# Nanobody mutations at the surface of a bacterial histidine kinase

A leucine on a β-strand, offering both its side chain and its backbone to a partner, marks this site on the HAMP domain-containing histidine kinase of a Chitinophagaceae bacterium. The binder is a nanobody. All structures and binding effects here are model predictions, and experiments might show something different.

Target sequence: MKNMIAEQQTTSRLFQLVEQLVRSSQPSLTKSHSCVVNDIPEDLLVHTDQEMLSTVISGMLGIAITNAKDSCIRISATMNSNMVNLDLRDYNRFNSYSSASGLRHMQTLVSRIGGTLALVSRRQGEKTIALSFPCRQDAA

Starting nanobody: EVQLVESGGGLVQTGDSLRLSCAASGSDKPILASAWFRQAPGKQRELVARVLSSGQTNYADFAKVRFTISRDTAKQTVYLQMSSLRPEDTAVYYCAVIIDIILYWGQGTQVTVSS

Predicted complex (target, then binder):
Amino acid sequence: MKNMIAEQQTTSRLFQLVEQLVRSSQPSLTKSHSCVVNDIPEDLLVHTDQEMLSTVISGMLGIAITNAKDSCIRISATMNSNMVNLDLRDYNRFNSYSSASGLRHMQTLVSRIGGTLALVSRRQGEKTIALSFPCRQDAA
Amino acid sequence: EVQLVESGGGLVQTGDSLRLSCAASGSDKPILASAWFRQAPGKQRELVARVLSSGQTNYADFAKVRFTISRDTAKQTVYLQMSSLRPEDTAVYYCAVIIDIILYWGQGTQVTVSS
């Protein structure tokens, strides 16, 4: 069977991938007096295009950090029915995402991994950046 | 402003078919993704199926054979055709759509499958 997709999908630990991206974001986090808490289960495996996934998550972090001040940013993820749901939430109630254009520009990138990206509105005006993408369930 | 109206639920017998509909109104921006979720008593909400604006679909394993998601973009409506229904399909079914950058949820429609 001929493989028509040039991109390679690999299995990786989502926790480790995010940890590396957070580490790369440390100068920006320090400048904004903020930190990231990575609550992703350490044994959660994802099978997807790792380069594109990294690019998407890096963009989500960039939007959150750019809008952060004195903030704790929490990242969490779950897998259900071959879909990974990754949430990025700013715990400082006084921050807000000032621009929707960054999320719109990432929509085309997210579609390449078969995913969706959206703001999830809460009653108090809180926003979560939510990413959902398909991947196969693999044993840890 | 954006409103989702689900319909088509009800009480049916094992083996029956149902078609759920979800009509979106209140925005002239394109729907980027549509989905059906379900939540049975005592369980967490779970994805049933979704369709992206590209036409790409994803199904939960329990739905792959028996359910079909589709859409009518002119009516801004998403459908879930459910066939060969079983008692374990009993749940509240929720429509969800992404318009622009916001995820919207419907209020849910009950599907009950009796033995």

Numbering runs sequentially along each chain, without an antibody scheme, and residues belong to the nanobody unless labelled as the target's. At the start, CDR3 lies along the strand carrying target L119 and reaches the helix carrying target R104, while CDR2 and framework L47 cover target M83 and G114. Each round mutates the baseline, the best design so far, and is compared with it.

## Round 1: N58W/I102L

N58 in CDR2 only grazes target G114 and P134, and I102 in CDR3 rests against target L119. Together, the mutations are predicted to strengthen binding, and both enter the baseline.

W58 lies against target S81 and M83, while L102 keeps the old contact. R50 also gains packing with target T116, and D100 with target R104. The broad indole plausibly covers surface that asparagine cannot, although neither mutation is tested alone.

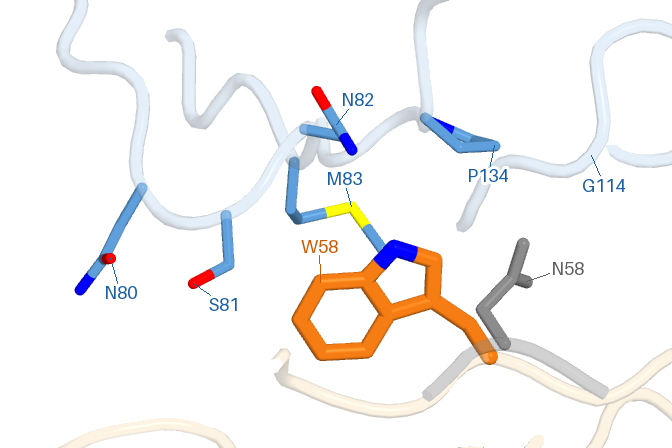
N58W near target S81, N82 and M83, with the old side chain gray, the new one orange and target residues blue. Throughout, dashed lines are the polar contacts of just the one model drawn; the description keeps to bonds found in a majority of the models.

## Round 2: L103W

The nanobody's L103, in CDR3, contacts target V120. The tryptophan variant is predicted to bind better and becomes the baseline.

W103 spans target A118 and V120 and makes a backbone hydrogen bond with target L119, as leucine does in the starting design. Wider coverage of the strand probably outweighs the packing lost between L32 and target Q107 and between D100 and target R104.

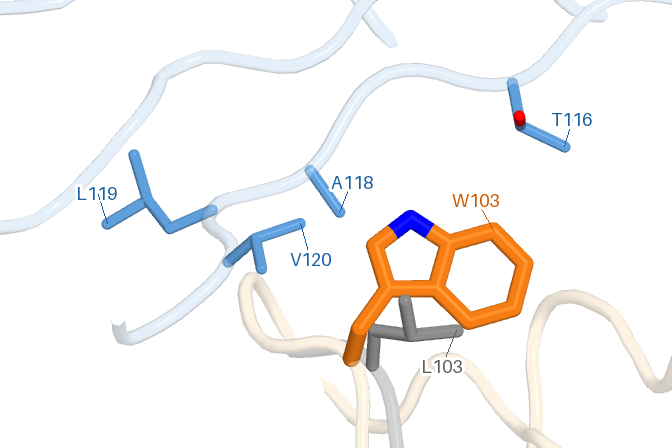
L103W beside target A118, L119 and V120.

## Round 3: L52W/W58I

In CDR2, L52 sits against target G114, while W58 now covers target S81, N82 and M83 and hydrogen-bonds to that asparagine. This pair is predicted to weaken binding greatly and is dropped.

No reliable pose emerges. Tryptophan may crowd position 52, or isoleucine may leave the target loop uncovered; the effects cannot be separated.

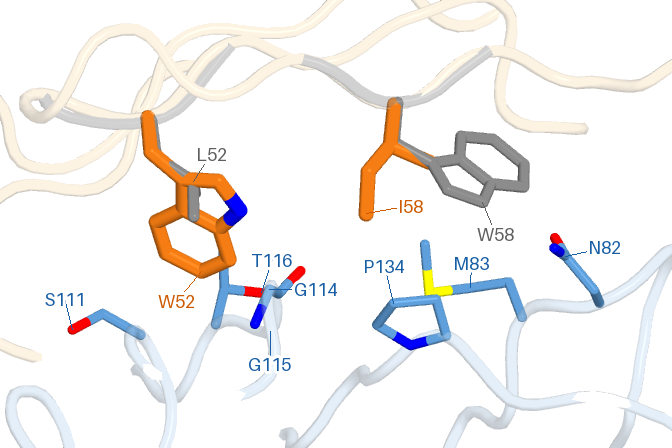
L52W/W58I laid onto the earlier pose, near target N82, M83 and G114.

## Round 4: D100Y

D100 in CDR3 forms a salt bridge with target R104 and a backbone hydrogen bond to target Q107. With tyrosine, the nanobody is predicted to bind far worse, so aspartate stays.

Y100 keeps the hydrogen bond and leans on the arginine, but cannot pair with its charge, which is the likely cost. L32 regains target Q107, whereas L47 loses target M83, and I98 and W103 both lose target A118.

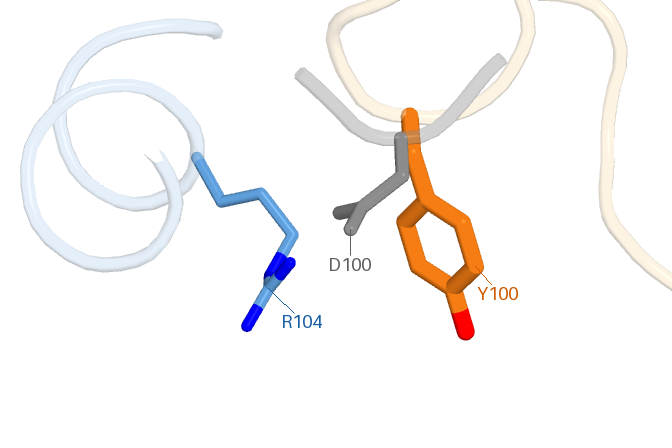
D100Y beside target R104.

## Round 5: S53Q

S53 in CDR2 has no consistent contact with the target. Glutamine here is predicted to strengthen binding and is carried forward.

Q53 has no lasting partner on the target either, so the contacts do not explain the gain.

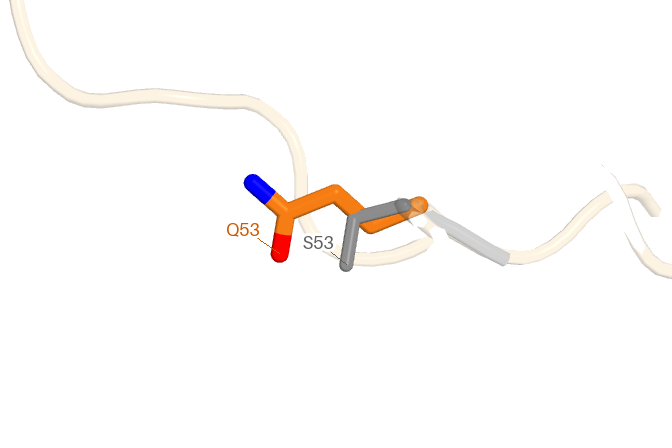
S53Q, with no target residue close enough to be drawn.

## Round 6: L32I

L32 in CDR1 just brushes target Q107. Predicted binding is essentially unchanged by the mutation, and the baseline keeps leucine.

I32 makes the same glancing contact, suggesting that side-chain branching matters little at this edge of the interface.

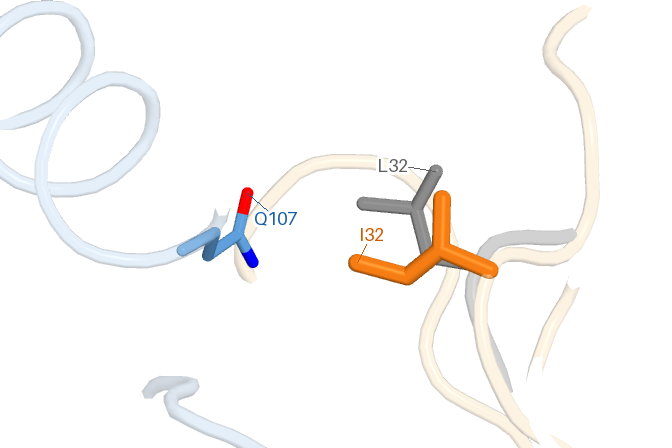
L32I beside target Q107.

## Round 7: R50K/L52Y

Both CDR2 residues meet target G114: R50 hydrogen-bonds to its backbone and L52 rests against it. The double mutant is predicted to bind much worse and is set aside.

It cannot be placed on the target with confidence. Lysine keeps the charge but lacks arginine's reach and hydrogen-bonding geometry, and tyrosine may be too bulky. Either could be responsible.

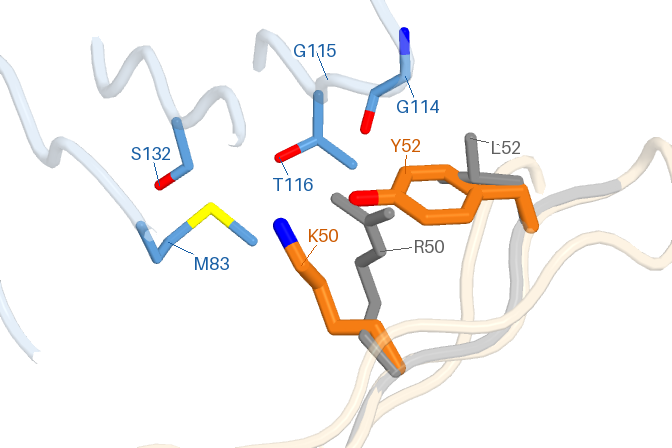
R50K/L52Y laid onto the earlier pose, near target M83, G114 and T116.

## Round 8: L32I/L102Y

L32 lightly touches target Q107, while L102 now contacts target L119 and K127. The variant is predicted to bind about as well as the baseline, which stands.

I32 has no persistent contact, and Y102 retains only target L119. An aromatic ring seems able to supply the nonpolar contact that leucine makes there.

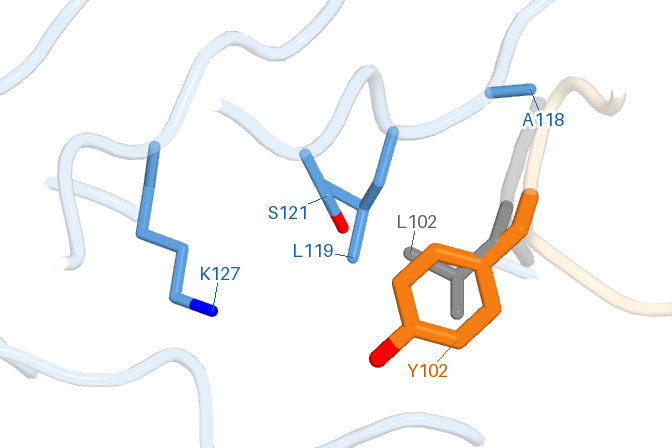
L102Y near target L119, S121 and K127.

## Round 9: L102F

Phenylalanine replaces the CDR3 leucine lying against target L119 and K127. The mutation leaves predicted binding about level and is not adopted.

F102 touches target L119 but no longer the lysine. The larger side chain finds no additional partner, which may be why it brings no benefit.

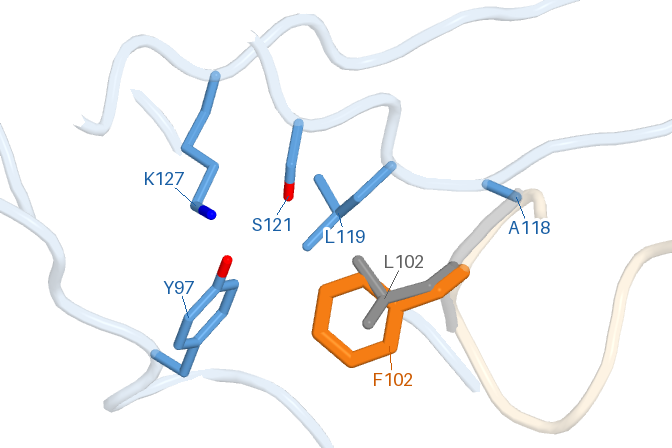
L102F near target Y97, L119 and K127.

## Round 10: I101D

I101 in CDR3 nestles among target A100, L103 and L119 and pairs its backbone with the last of these. Aspartate is predicted to weaken binding severely, and isoleucine remains.

The variant has no dependable pose. Placing a carboxylate in this nonpolar patch between helix and strand would probably strip it of water with little compensation.

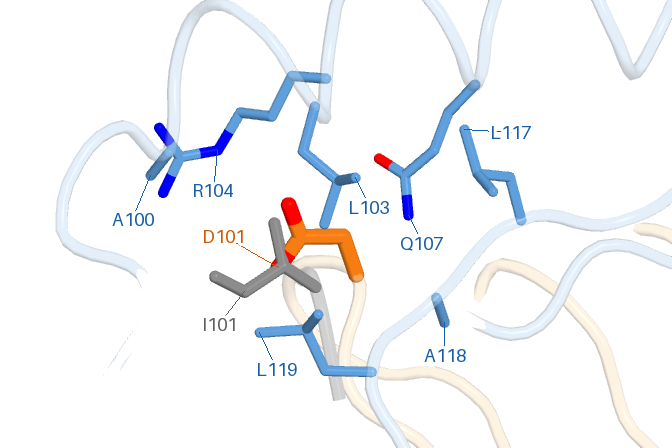
I101D laid onto the earlier pose, among target A100, L103, R104 and L119.

## Round 11: A33P

A33 in CDR1 makes only marginal contact with target T116. The proline variant is predicted to bind far worse and is discarded.

Its placement is uncertain, and so slight a contact hardly explains the loss. Proline restricts the backbone and removes an amide hydrogen, so it may disturb the nanobody's own structure at the base of CDR1.

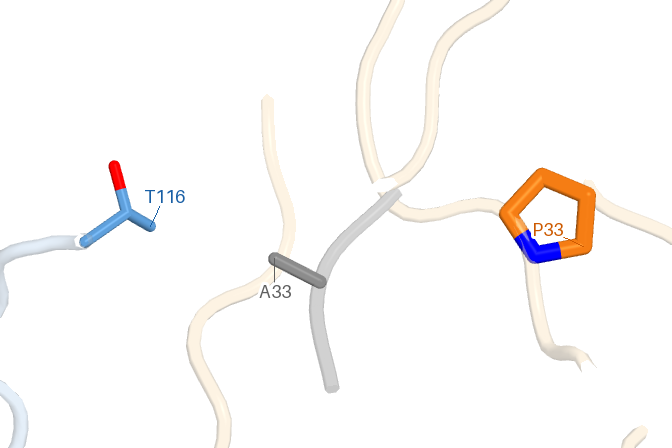
A33P laid onto the earlier pose, beside target T116.

## Round 12: D100Y

This mutation recurs on a baseline that now includes Q53, with D100 still engaging target R104 and Q107. It is again predicted to weaken binding sharply and is not kept.

Y100 contacts target A100 and R104 and retains the backbone hydrogen bond, and L32 gains target Q107. The salt bridge disappears, along with L47's contact with target M83 and the hydrogen bonds from W58 to target N82 and from framework D61 to target S81. Added packing apparently cannot replace the charge pair.

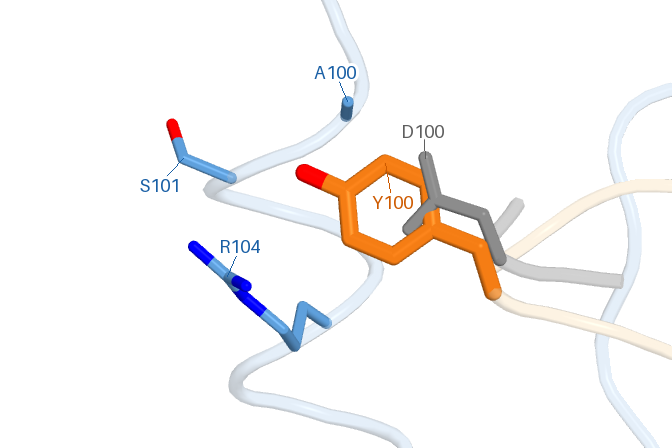
D100Y beside target A100, S101 and R104.

## Round 13: R50P

R50 donates a hydrogen bond to the backbone of target G114. With proline in its place, the design is predicted to bind much worse, leaving the baseline unchanged.

No convincing pose results. Proline cannot donate that bond and may also distort the strand leading into CDR2.

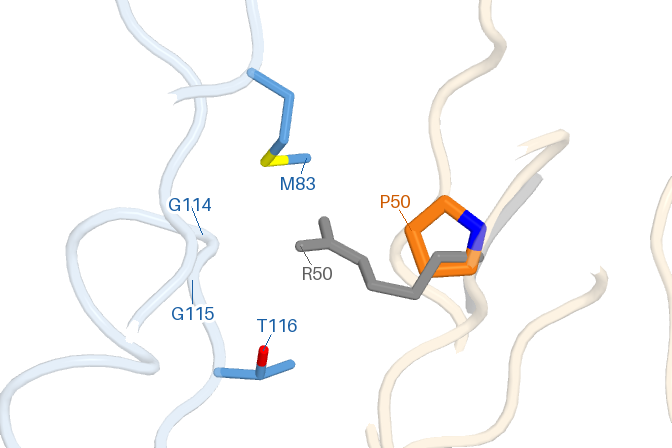
R50P laid onto the earlier pose, near target M83, G114 and T116.

## Round 14: R50G/D100S

R50 bonds to target G114, and D100 to target R104 and Q107. Replacing both is predicted to weaken binding greatly, so neither mutation is retained.

The nanobody adopts a different pose, in which G50 has no stable contact and S100 merely skims target S24 and S58. The two original polar residues may help set the orientation, though this round cannot apportion the loss.

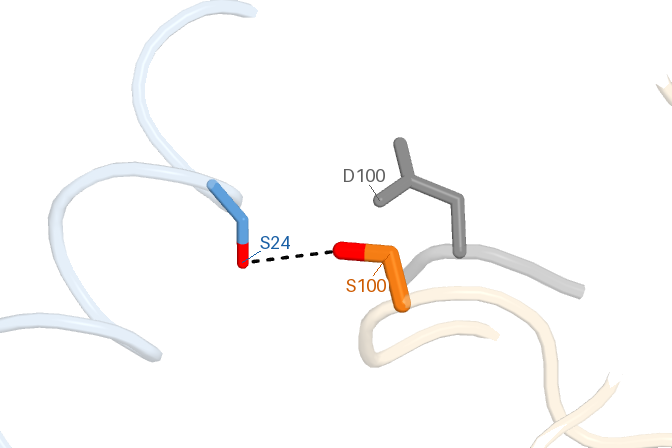
D100S near target S24, with the old binder laid onto the new pose.

## Round 15: L102P

L102 contacts target L119 and K127, and both its neighbors make backbone hydrogen bonds with that target leucine. The mutant is predicted to bind far worse and is dropped.

Its pose is unresolved. Since aromatic residues are tolerated here, the likely problem is proline's backbone constraint, which could stop CDR3 from aligning with the target strand.

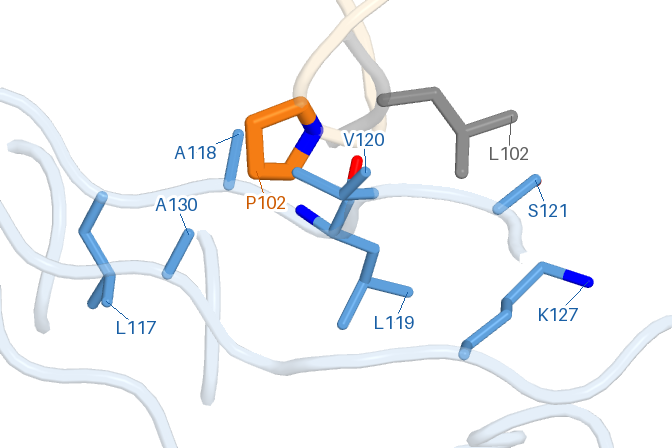
L102P laid onto the earlier pose, near target L119, V120 and K127.

## Round 16: I101P

I101 supplies both packing against target A100, L103 and L119 and a backbone bond to the strand. Proline is predicted to weaken binding drastically, and the baseline holds.

No trustworthy pose is found. With a short ring and no amide hydrogen, proline probably compromises both roles at once.

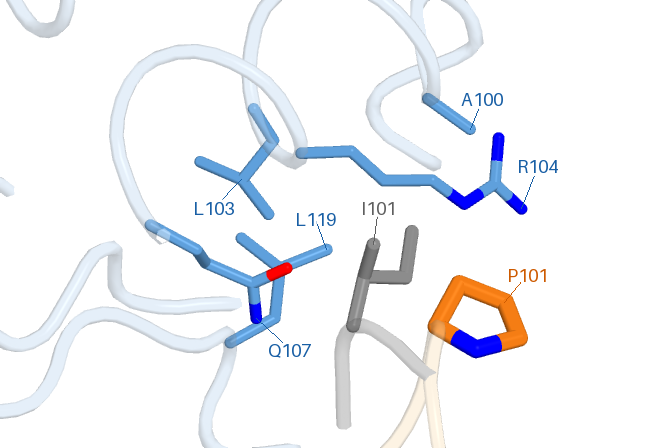
I101P laid onto the earlier pose, among target A100, L103 and L119.

## Round 17: I98Y/L102V

In CDR3, I98 lies over target T116 and A118, and L102 meets target L119 and K127. This combination is predicted to bind much worse and is not carried forward.

The complex has no well-defined arrangement. Tyrosine may be too large for the space over the strand, but a cost from the shorter valine cannot be excluded.

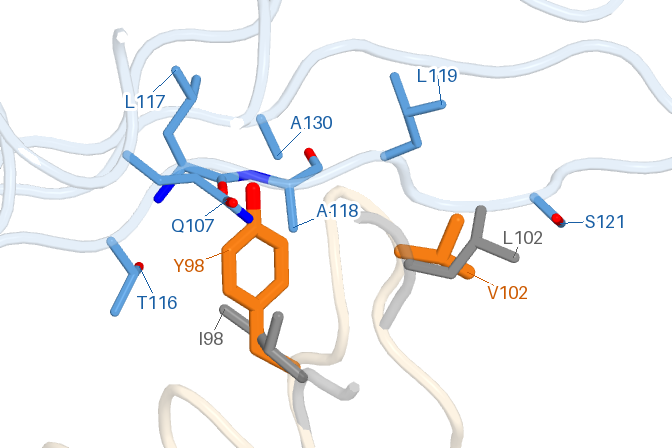
I98Y/L102V laid onto the earlier pose, near target T116, A118 and L119.

## Round 18: L102Y

Tyrosine replaces the leucine touching target L119 and K127, this time without L32I. Predicted binding stays about the same, and leucine is retained.

Y102 keeps target L119 and exchanges target K127 for target E126, apparently an even trade.

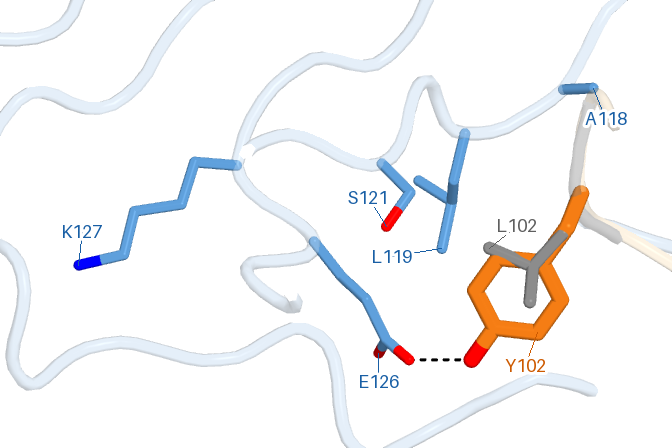
L102Y near target L119, E126 and K127.

## The final design and what the target favors

The best design is the baseline established in round 5, carrying S53Q/N58W/I102L/L103W. It is predicted to bind far better than the starting nanobody, and its interface is modelled with confidence.

Final nanobody: EVQLVESGGGLVQTGDSLRLSCAASGSDKPILASAWFRQAPGKQRELVARVLQSGQTWYADFAKVRFTISRDTAKQTVYLQMSSLRPEDTAVYYCAVIIDILWYWGQGTQVTVSS

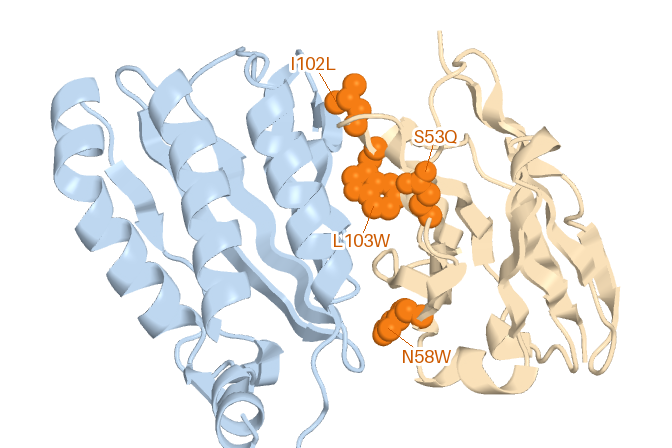
The whole final complex, with the target pale blue, the binder pale orange and side chains that differ from the start as orange spheres.

The predictions favor a CDR3 that pairs its backbone with target L119 through positions 101 and 103 and covers the surrounding surface with nonpolar side chains. Isoleucine at 101 fits between helix and strand, I98 covers target T116 and A118, and tryptophan is preferred to leucine at 103. Position 102 accepts leucine, phenylalanine or tyrosine about equally. At 100, aspartate facing target R104 is strongly favored over tyrosine.

Around the target loops, the favored arrangement has R50 and L52 at target G114 and W58 across target S81 to M83, although the evidence for 52 and 58 comes only from paired mutations. Glutamine at 53 helps for no evident structural reason, and position 32 takes leucine or isoleucine.

The predictions argue against proline at 33, 50, 101 or 102, a negative charge at 101, and loss of the salt bridge at 100. Large aromatics at 52 or 98 also warrant caution, though neither position is tested alone.